# A helical minibinder against Fur-regulated basic protein A

The target, Fur-regulated basic protein A from Bacillaceae, offers a site where aromatic and aliphatic side chains lie among acidic ones on strands and neighbouring loops. A binder has to cover the greasy patches without stranding the charges beside them. The starting design, an 80-residue minibinder, meets this face mainly with its second and third helices.

Target sequence: MLIMDRHRQVEEKISQLMNGYTAYAETDELIRLMKRDVARRQLNVFFDRTDTGCWFIPVDPGESKH

Starting binder: NEKNEEFMKIYKERDARAEILAEKFKDTPEYKELKRLLYTLYLMLKATKKREATPEEEARIKELIEEIEELLEKLEKAAQ

The predicted pose of the binder on its target:
């Protein structure tokens, strides 16, 4: 497995979210980049911050309870 | 899958218990955290409904279930 730079890691994780998979980021920098790209793409994603990182959980269009 | 269905039953039981606590605790930070954890668990279960959860996803689901139970027990005791 190749070591990827942060931009490629973020693109891979964003692709996972767009396909309905969850994604996990372990550093504050990756978390910030992920949140930025989620916002830029207007993806419906819920953030679950833990002690070690942050889960990104895609939300189906009908699941927003707001 | 059978694991998702089992976790969903646990979620529904915990959600029903939370609804009982709403009137007394709804504006407290503890209850707001409880609702956030329940929503997080629900979303994880929905995201893993059509496929098998990864070991990491399952571990997070189990963590959420335990955190929710601890908070429910605390609030239920305070409500007595």
């Amino acid at each position: 497995m190749l070591i990827m730079d942060r931009h490629r890691q973020v693109e891979e994780k964003i692709s996972q979210l767009m396909n309905g998979y969850t994604a996990y980021a372990e550093t504050d920098e990756l978390i910030r980049l992920m949140k930025r790209d989620v916002a830029r793409r207007q993806l419906n994603v819920f953030f679950d911050r833990t002690d070690t990182g942050c889960w990104f959980i895609p939300v189906d269009p009908g699941e927003s309870k707001h | 899958n059978e694991k998702n269905e089992e976790f969903m039953k646990i979620y529904k039981e915990r959600d029903a218990r939370a609804e009982i606590l709403a009137e007394k605790f709804k504006d407290t930070p503890e209850y707001k955290e409880l609702k956030r954890l329940l929503y997080t668990l629900y979303l994880m279960l929905k995201a893993t409904k059509k496929r098998e959860a990864t070991p990491e996803e399952e571990a997070r689901i189990k963590e959420l279930i335990e955190e929710i139970e601890e908070l429910l027990e605390k609030l239920e005791k305070a409500a007595q």

All structures here are computed, as is every verdict on whether binding rises, falls or holds; nothing is measured. Each variant is compared with its parent, the best design up to that point.

## The acidic edge and the binder's outer surface

K46H changes the binder's Lys46, in helix 2, which forms a salt bridge with target Glu63. For this variant, the predicted strength of binding persists. Histidine only grazes the glutamate, which suggests that this ion pair adds little, perhaps because water competes for both charges. The parent keeps Lys46.

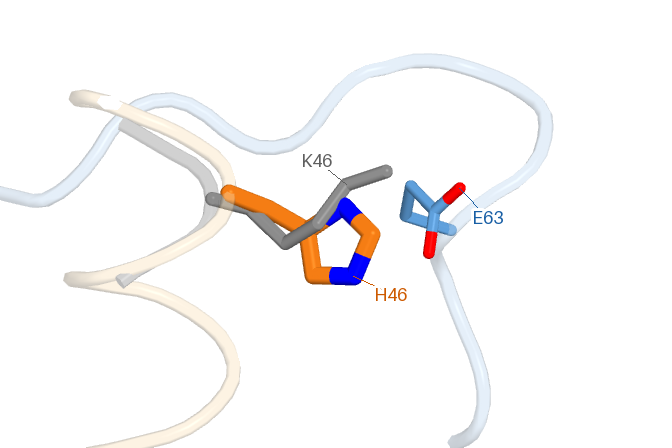
K46H beside target Glu63, with the old side chain in gray, the new one in orange and target residues in blue. In every panel, a dashed line is a polar contact in that particular model; the text counts only contacts that most of the models share.

R14L+D27E+E63R changes the binder's Arg14 in helix 1, Asp27 in a loop and Glu63 in helix 3, none of which has a steady target contact. Under these changes, the modelled affinity does not move appreciably. The replacements also stay clear of the target, the likely reason they matter so little. None is kept.

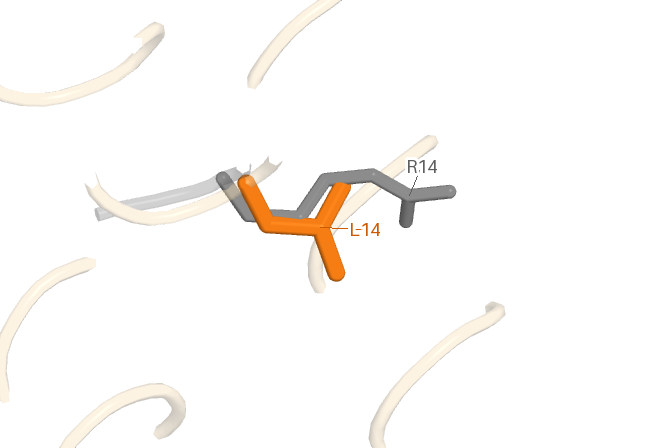
R14L, with no target residue near enough to draw.

## The faces around target Phe46 and Trp55

Y39Q+E57N alters binder Tyr39, which rests on target Phe46 from helix 2, and binder Glu57 in helix 3, which hydrogen-bonds to target Thr22 and packs against it and Trp55. Its computed binding is judged worse than the parent's. Gln39 hardly reaches Phe46. Asn57 keeps the hydrogen bond and the Trp55 contact but no longer packs against Thr22, while binder Met44 picks up Trp55. Lost aromatic packing is a plausible cause, though either change could be responsible.

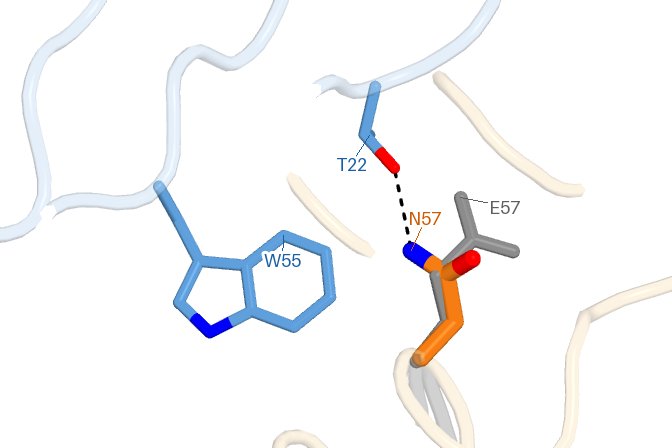
E57N with target Thr22 and Trp55.

Y39N+R51Q+R60L changes Tyr39 again, with two binder arginines. Arg51, in a loop, lies against target Tyr21, while Arg60, in helix 3, pairs with target Asp48 and leans on Thr50 and Trp55. Interaction with the target is predicted to be strongly disfavoured. No reliable pose emerges, so the loss cannot be traced, but giving up a ring and a salt bridge together may be too much.

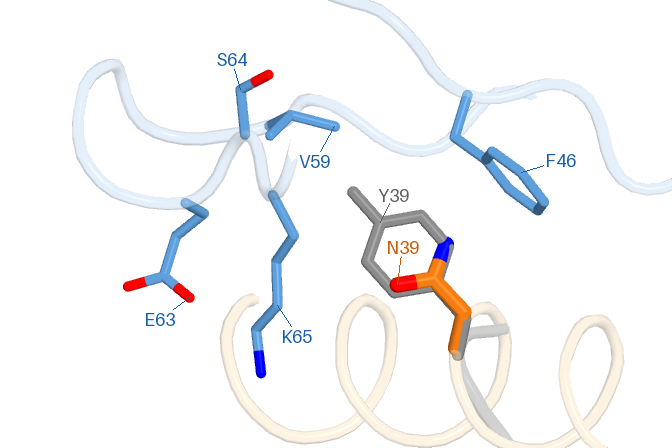
Y39N, laid onto the parent's pose, with target Phe46, Val59, Glu63, Ser64 and Lys65.

## Helix 2 across the strands

R36K+L43D replaces binder Arg36, which just brushes target Phe46 and Asp48, and binder Leu43, which sits against target Phe46 and Val59. Checked in silico, it looks like a large downgrade. The binder cannot be placed with confidence. Aspartate is the likelier culprit, since burying a carboxylate against nonpolar groups is costly.

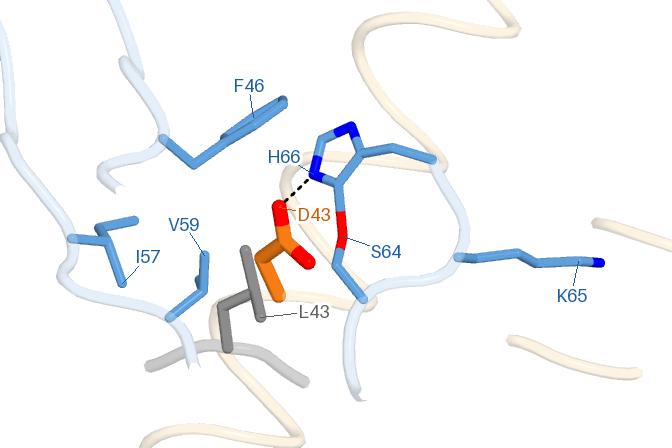
L43D with target Phe46, Ile57, Val59, Ser64, Lys65 and His66.

A47V enlarges binder Ala47, in helix 2, which makes only glancing contact with target Gly20, Thr22 and Ile57. The predicted strength of binding grows. Valine packs against target Pro58, so its two extra methyl groups probably fill space that alanine leaves open. This variant becomes the parent.

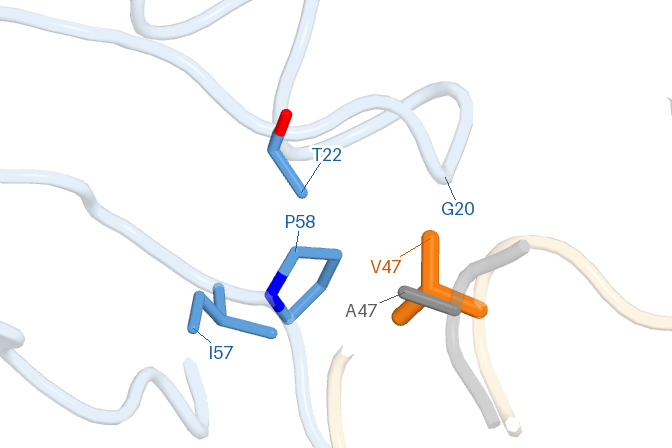
A47V with target Gly20, Thr22, Ile57 and Pro58.

Y39L+E56Y+E57K touches both contacting helices. In the new parent, binder Tyr39 packs against target Phe46 and hydrogen-bonds to the backbone of target Glu63. Binder Glu56 and Glu57 both lie on target Trp55, and Glu57 also bonds to the side chain and backbone of target Thr22. The modelled affinity moves sharply downward. Leu39 still meets Phe46, and Tyr56 and Lys57 still meet Trp55, but those hydrogen bonds are gone and binder Arg51 leaves target Tyr21. New contacts from binder Glu52 to Thr22 and Met44 to Trp55 apparently fail to compensate.

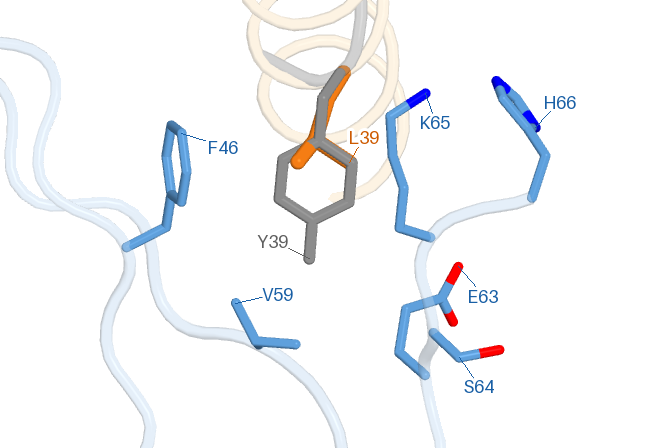
Y39L with target Phe46, Val59, Glu63, Ser64, Lys65 and His66.

R36Y+V47E+R51K changes binder Arg36, now salt-bridged to target Asp48; Val47, against target Pro58; and Arg51, which lies on target Tyr21 and bonds to the Gly20 backbone. Its computed binding is judged far worse, and the pose is unresolved. A charge in valine's nonpolar niche is a likely liability, although the lost arginines may also count.

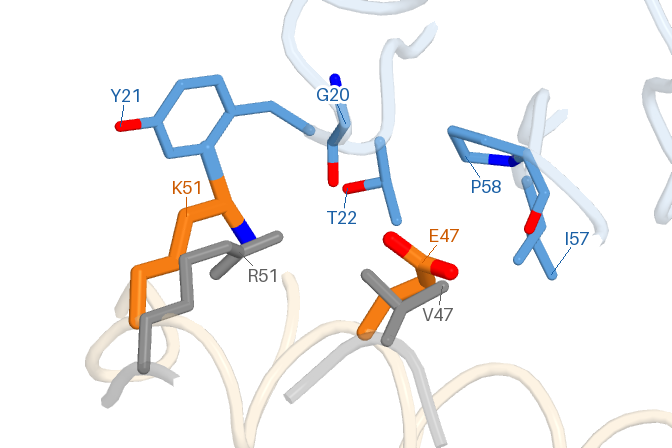
V47E and R51K with target Gly20, Tyr21, Thr22, Ile57 and Pro58.

T40A trims binder Thr40, which faces target Phe46 and Asp48 from helix 2. Interaction with the target is expected to be essentially unaffected. Alanine retains both contacts, suggesting that threonine's hydroxyl and methyl contribute little. The parent stays as it is.

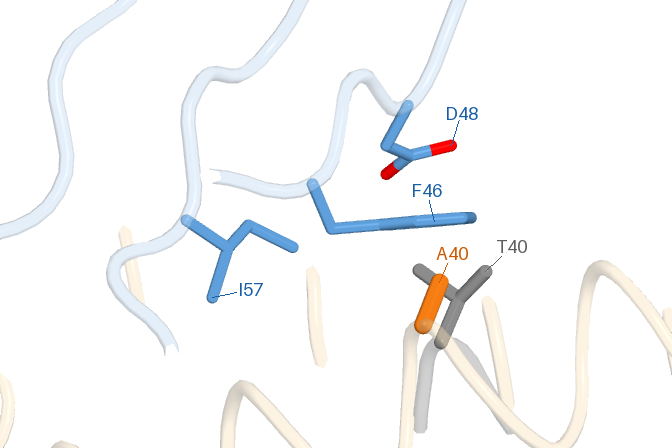
T40A with target Phe46, Asp48 and Ile57.

## The binder's loop and its flanking helices

R51F+R60L replaces binder Arg51, at target Gly20 and Tyr21, and binder Arg60, at target Asp48 and Trp55. In silico, this looks like a steep downgrade, with no dependable pose. Both variants containing R60L fare this way, pointing to the Asp48 salt bridge, but both also alter position 51.

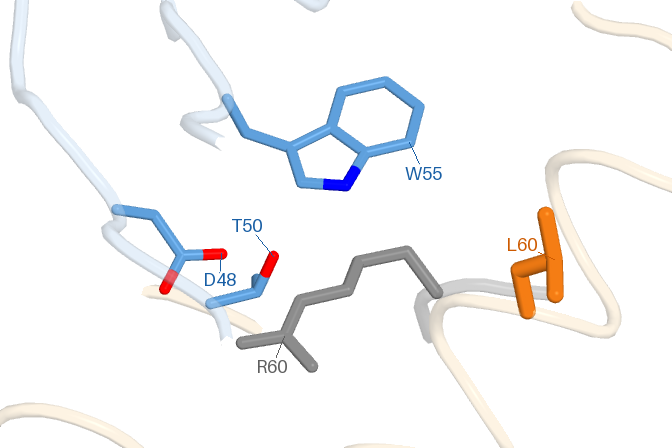
R60L, laid onto the parent's pose, with target Asp48, Thr50 and Trp55.

T40I+L43G changes the binder's Thr40, on target Phe46 and Asp48, and Leu43, on target Phe46 and Val59. The predicted strength of binding shrinks greatly, and no settled pose is found. Isoleucine may crowd the strand, while glycine offers no side chain and tends to loosen a helix.

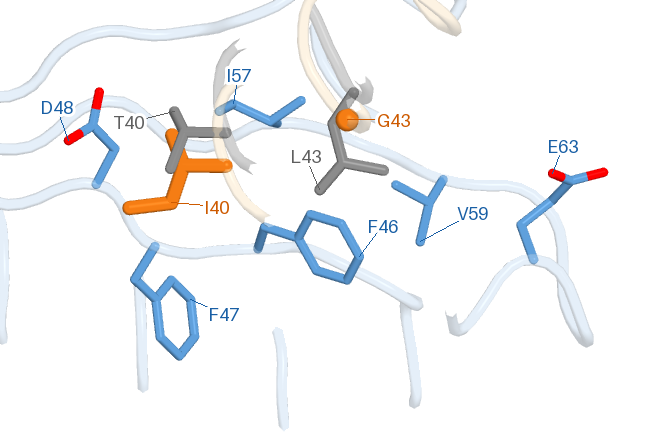
T40I and L43G with target Phe46, Phe47, Asp48, Ile57, Val59 and Glu63.

Y39F+T40A+R51M changes binder Tyr39 and Thr40, both on target Phe46, and binder Arg51, on target Tyr21. Tyr39 and Arg51 also bond to the target backbone, at Glu63 and Gly20. The modelled affinity moves upward. Phe39 stays on Phe46, Ala40 keeps Phe46 and Asp48, and Met51 packs against Gly20 and Tyr21. Both backbone hydrogen bonds are lost, so nonpolar packing seems to serve at least as well here. T40A alone is neutral, which hints at the other two changes without separating them. All three pass into the new parent.

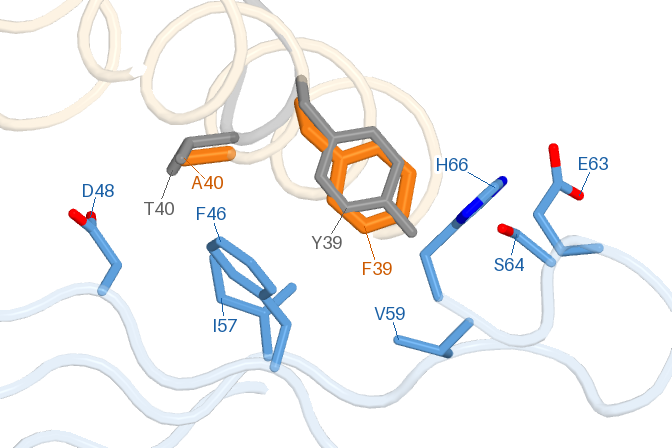
Y39F and T40A with target Phe46, Asp48, Ile57, Val59, Glu63, Ser64 and His66.

## Around target Ile57 and Val59

L43A+E63R shortens binder Leu43, still against target Phe46 and Val59, and reverses the charge of binder Glu63, which has no steady target contact. Its computed binding is judged far worse than the parent's. No trustworthy pose is obtained, so contacts cannot say which change is responsible.

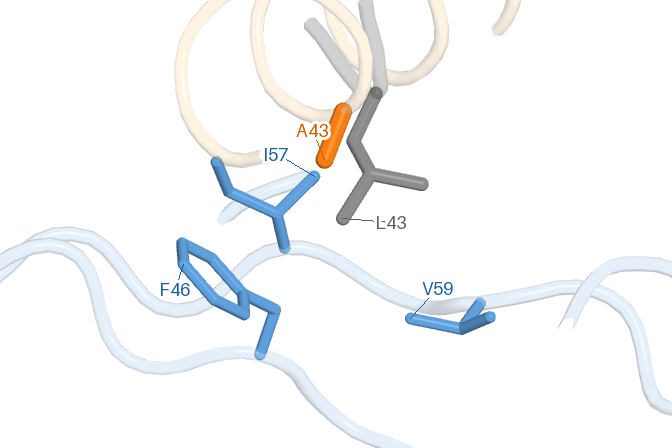
L43A, laid onto the parent's pose, with target Phe46, Ile57 and Val59.

R36E+L43R+E57Q changes Leu43 along with binder Arg36, which now touches target Phe46 and bonds to the Phe47 backbone, and binder Glu57, at target Thr22 and Trp55. Interaction is predicted to be heavily disfavoured. Yet Arg43 makes many contacts, lying along target Ile57 and Val59, bonding to the Pro58 backbone and pairing with Asp60 and Glu63. Gln57 keeps its Thr22 hydrogen bond, but Glu36 scarcely meets Phe46 and binder Met51 loses target Gly20. The cost may come from partly burying arginine's charge, or from placing glutamate near target Asp48.

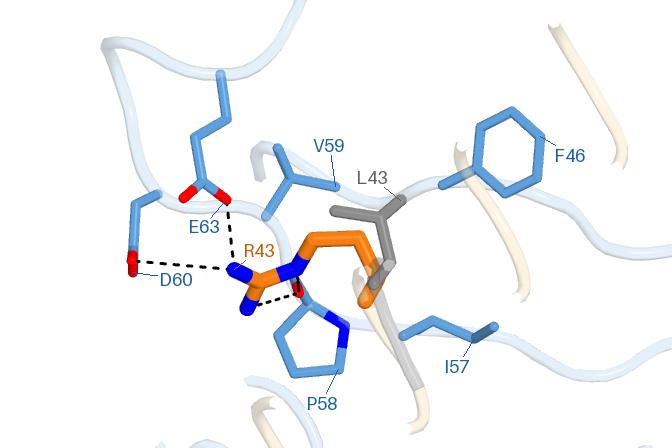
L43R with target Phe46, Ile57, Pro58, Val59, Asp60 and Glu63.

L37K+L43A changes binder Leu37, a helix 2 residue with no steady target contact, and again removes Leu43's packing on target Phe46 and Val59. Checked in silico, it looks like an upgrade. Ala43 sits against target Ile57 and binder Phe39 gains target Val59, while Lys37 makes no lasting contact. The smaller residue may let the helix settle differently, but the same alanine fares badly alongside E63R on the same parent, and the contacts do not explain the difference. The pair is carried forward, with the credit shared.

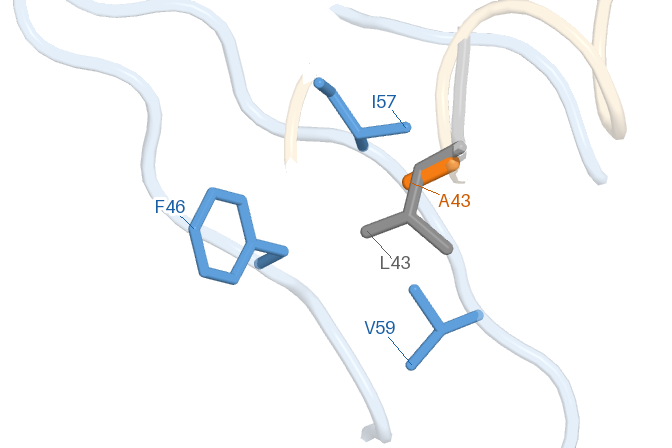
L43A with target Phe46, Ile57 and Val59.

A43I+R60Y enlarges binder Ala43, on target Ile57, and replaces binder Arg60, which pairs with target Asp48 and rests on Thr50 and Trp55. The predicted strength of binding shrinks markedly. Ile43 reaches Phe46, Ile57 and Val59. Tyr60 stays on Trp55 and hydrogen-bonds to Asp48, whose salt bridge passes to binder Lys37. However, binder Phe39 loses Val59, Ala40 loses Asp48 and Met44 loses Trp55. Added bulk may disturb the fit, or tyrosine may be a poor substitute for arginine. Neither is kept.

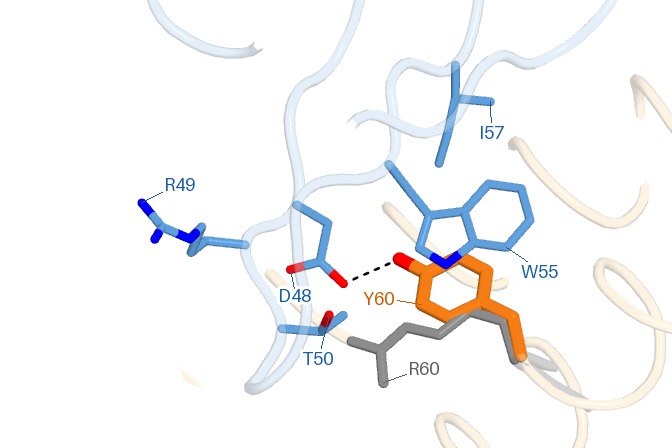
R60Y with target Asp48, Arg49, Thr50, Trp55 and Ile57.

## The assembled interface

The best design carries L37K+Y39F+T40A+L43A+A47V+R51M. Its predicted binding is far better than that of the starting design, and its interface is modelled with confidence.

Final binder: NEKNEEFMKIYKERDARAEILAEKFKDTPEYKELKRKLFALYAMLKVTKKMEATPEEEARIKELIEEIEELLEKLEKAAQ

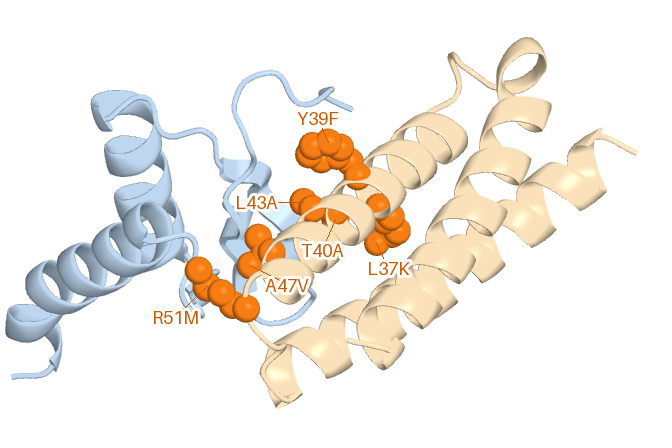
The final complex, with the target in pale blue, the binder in pale orange and side chains that differ from the start as orange spheres.

The predictions favour a largely nonpolar contact face on binder helix 2. Phenylalanine at 39 covers target Phe46 and Val59, alanine suffices at 40, and Met44 spans target Trp55 and Ile57. Valine at 47, against target Pro58 and Thr22, is the only gain isolated to one change. Methionine at 51 suits target Gly20 and Tyr21. Position 43 depends on context, accepting leucine, or alanine together with Lys37.

Around that face, the predictions favour keeping binder Arg60 at target Asp48 and Trp55, and binder Glu57 at target Thr22. Binder Tyr42, Lys46 and Lys50 meet the acidic edge at target Asp60 and Glu63, though the Lys46 salt bridge appears dispensable in the starting design. They argue against charges at binder positions 43 and 47, glycine at 43, and losing the ring at 39, with the caveat that each of these is seen only alongside other changes.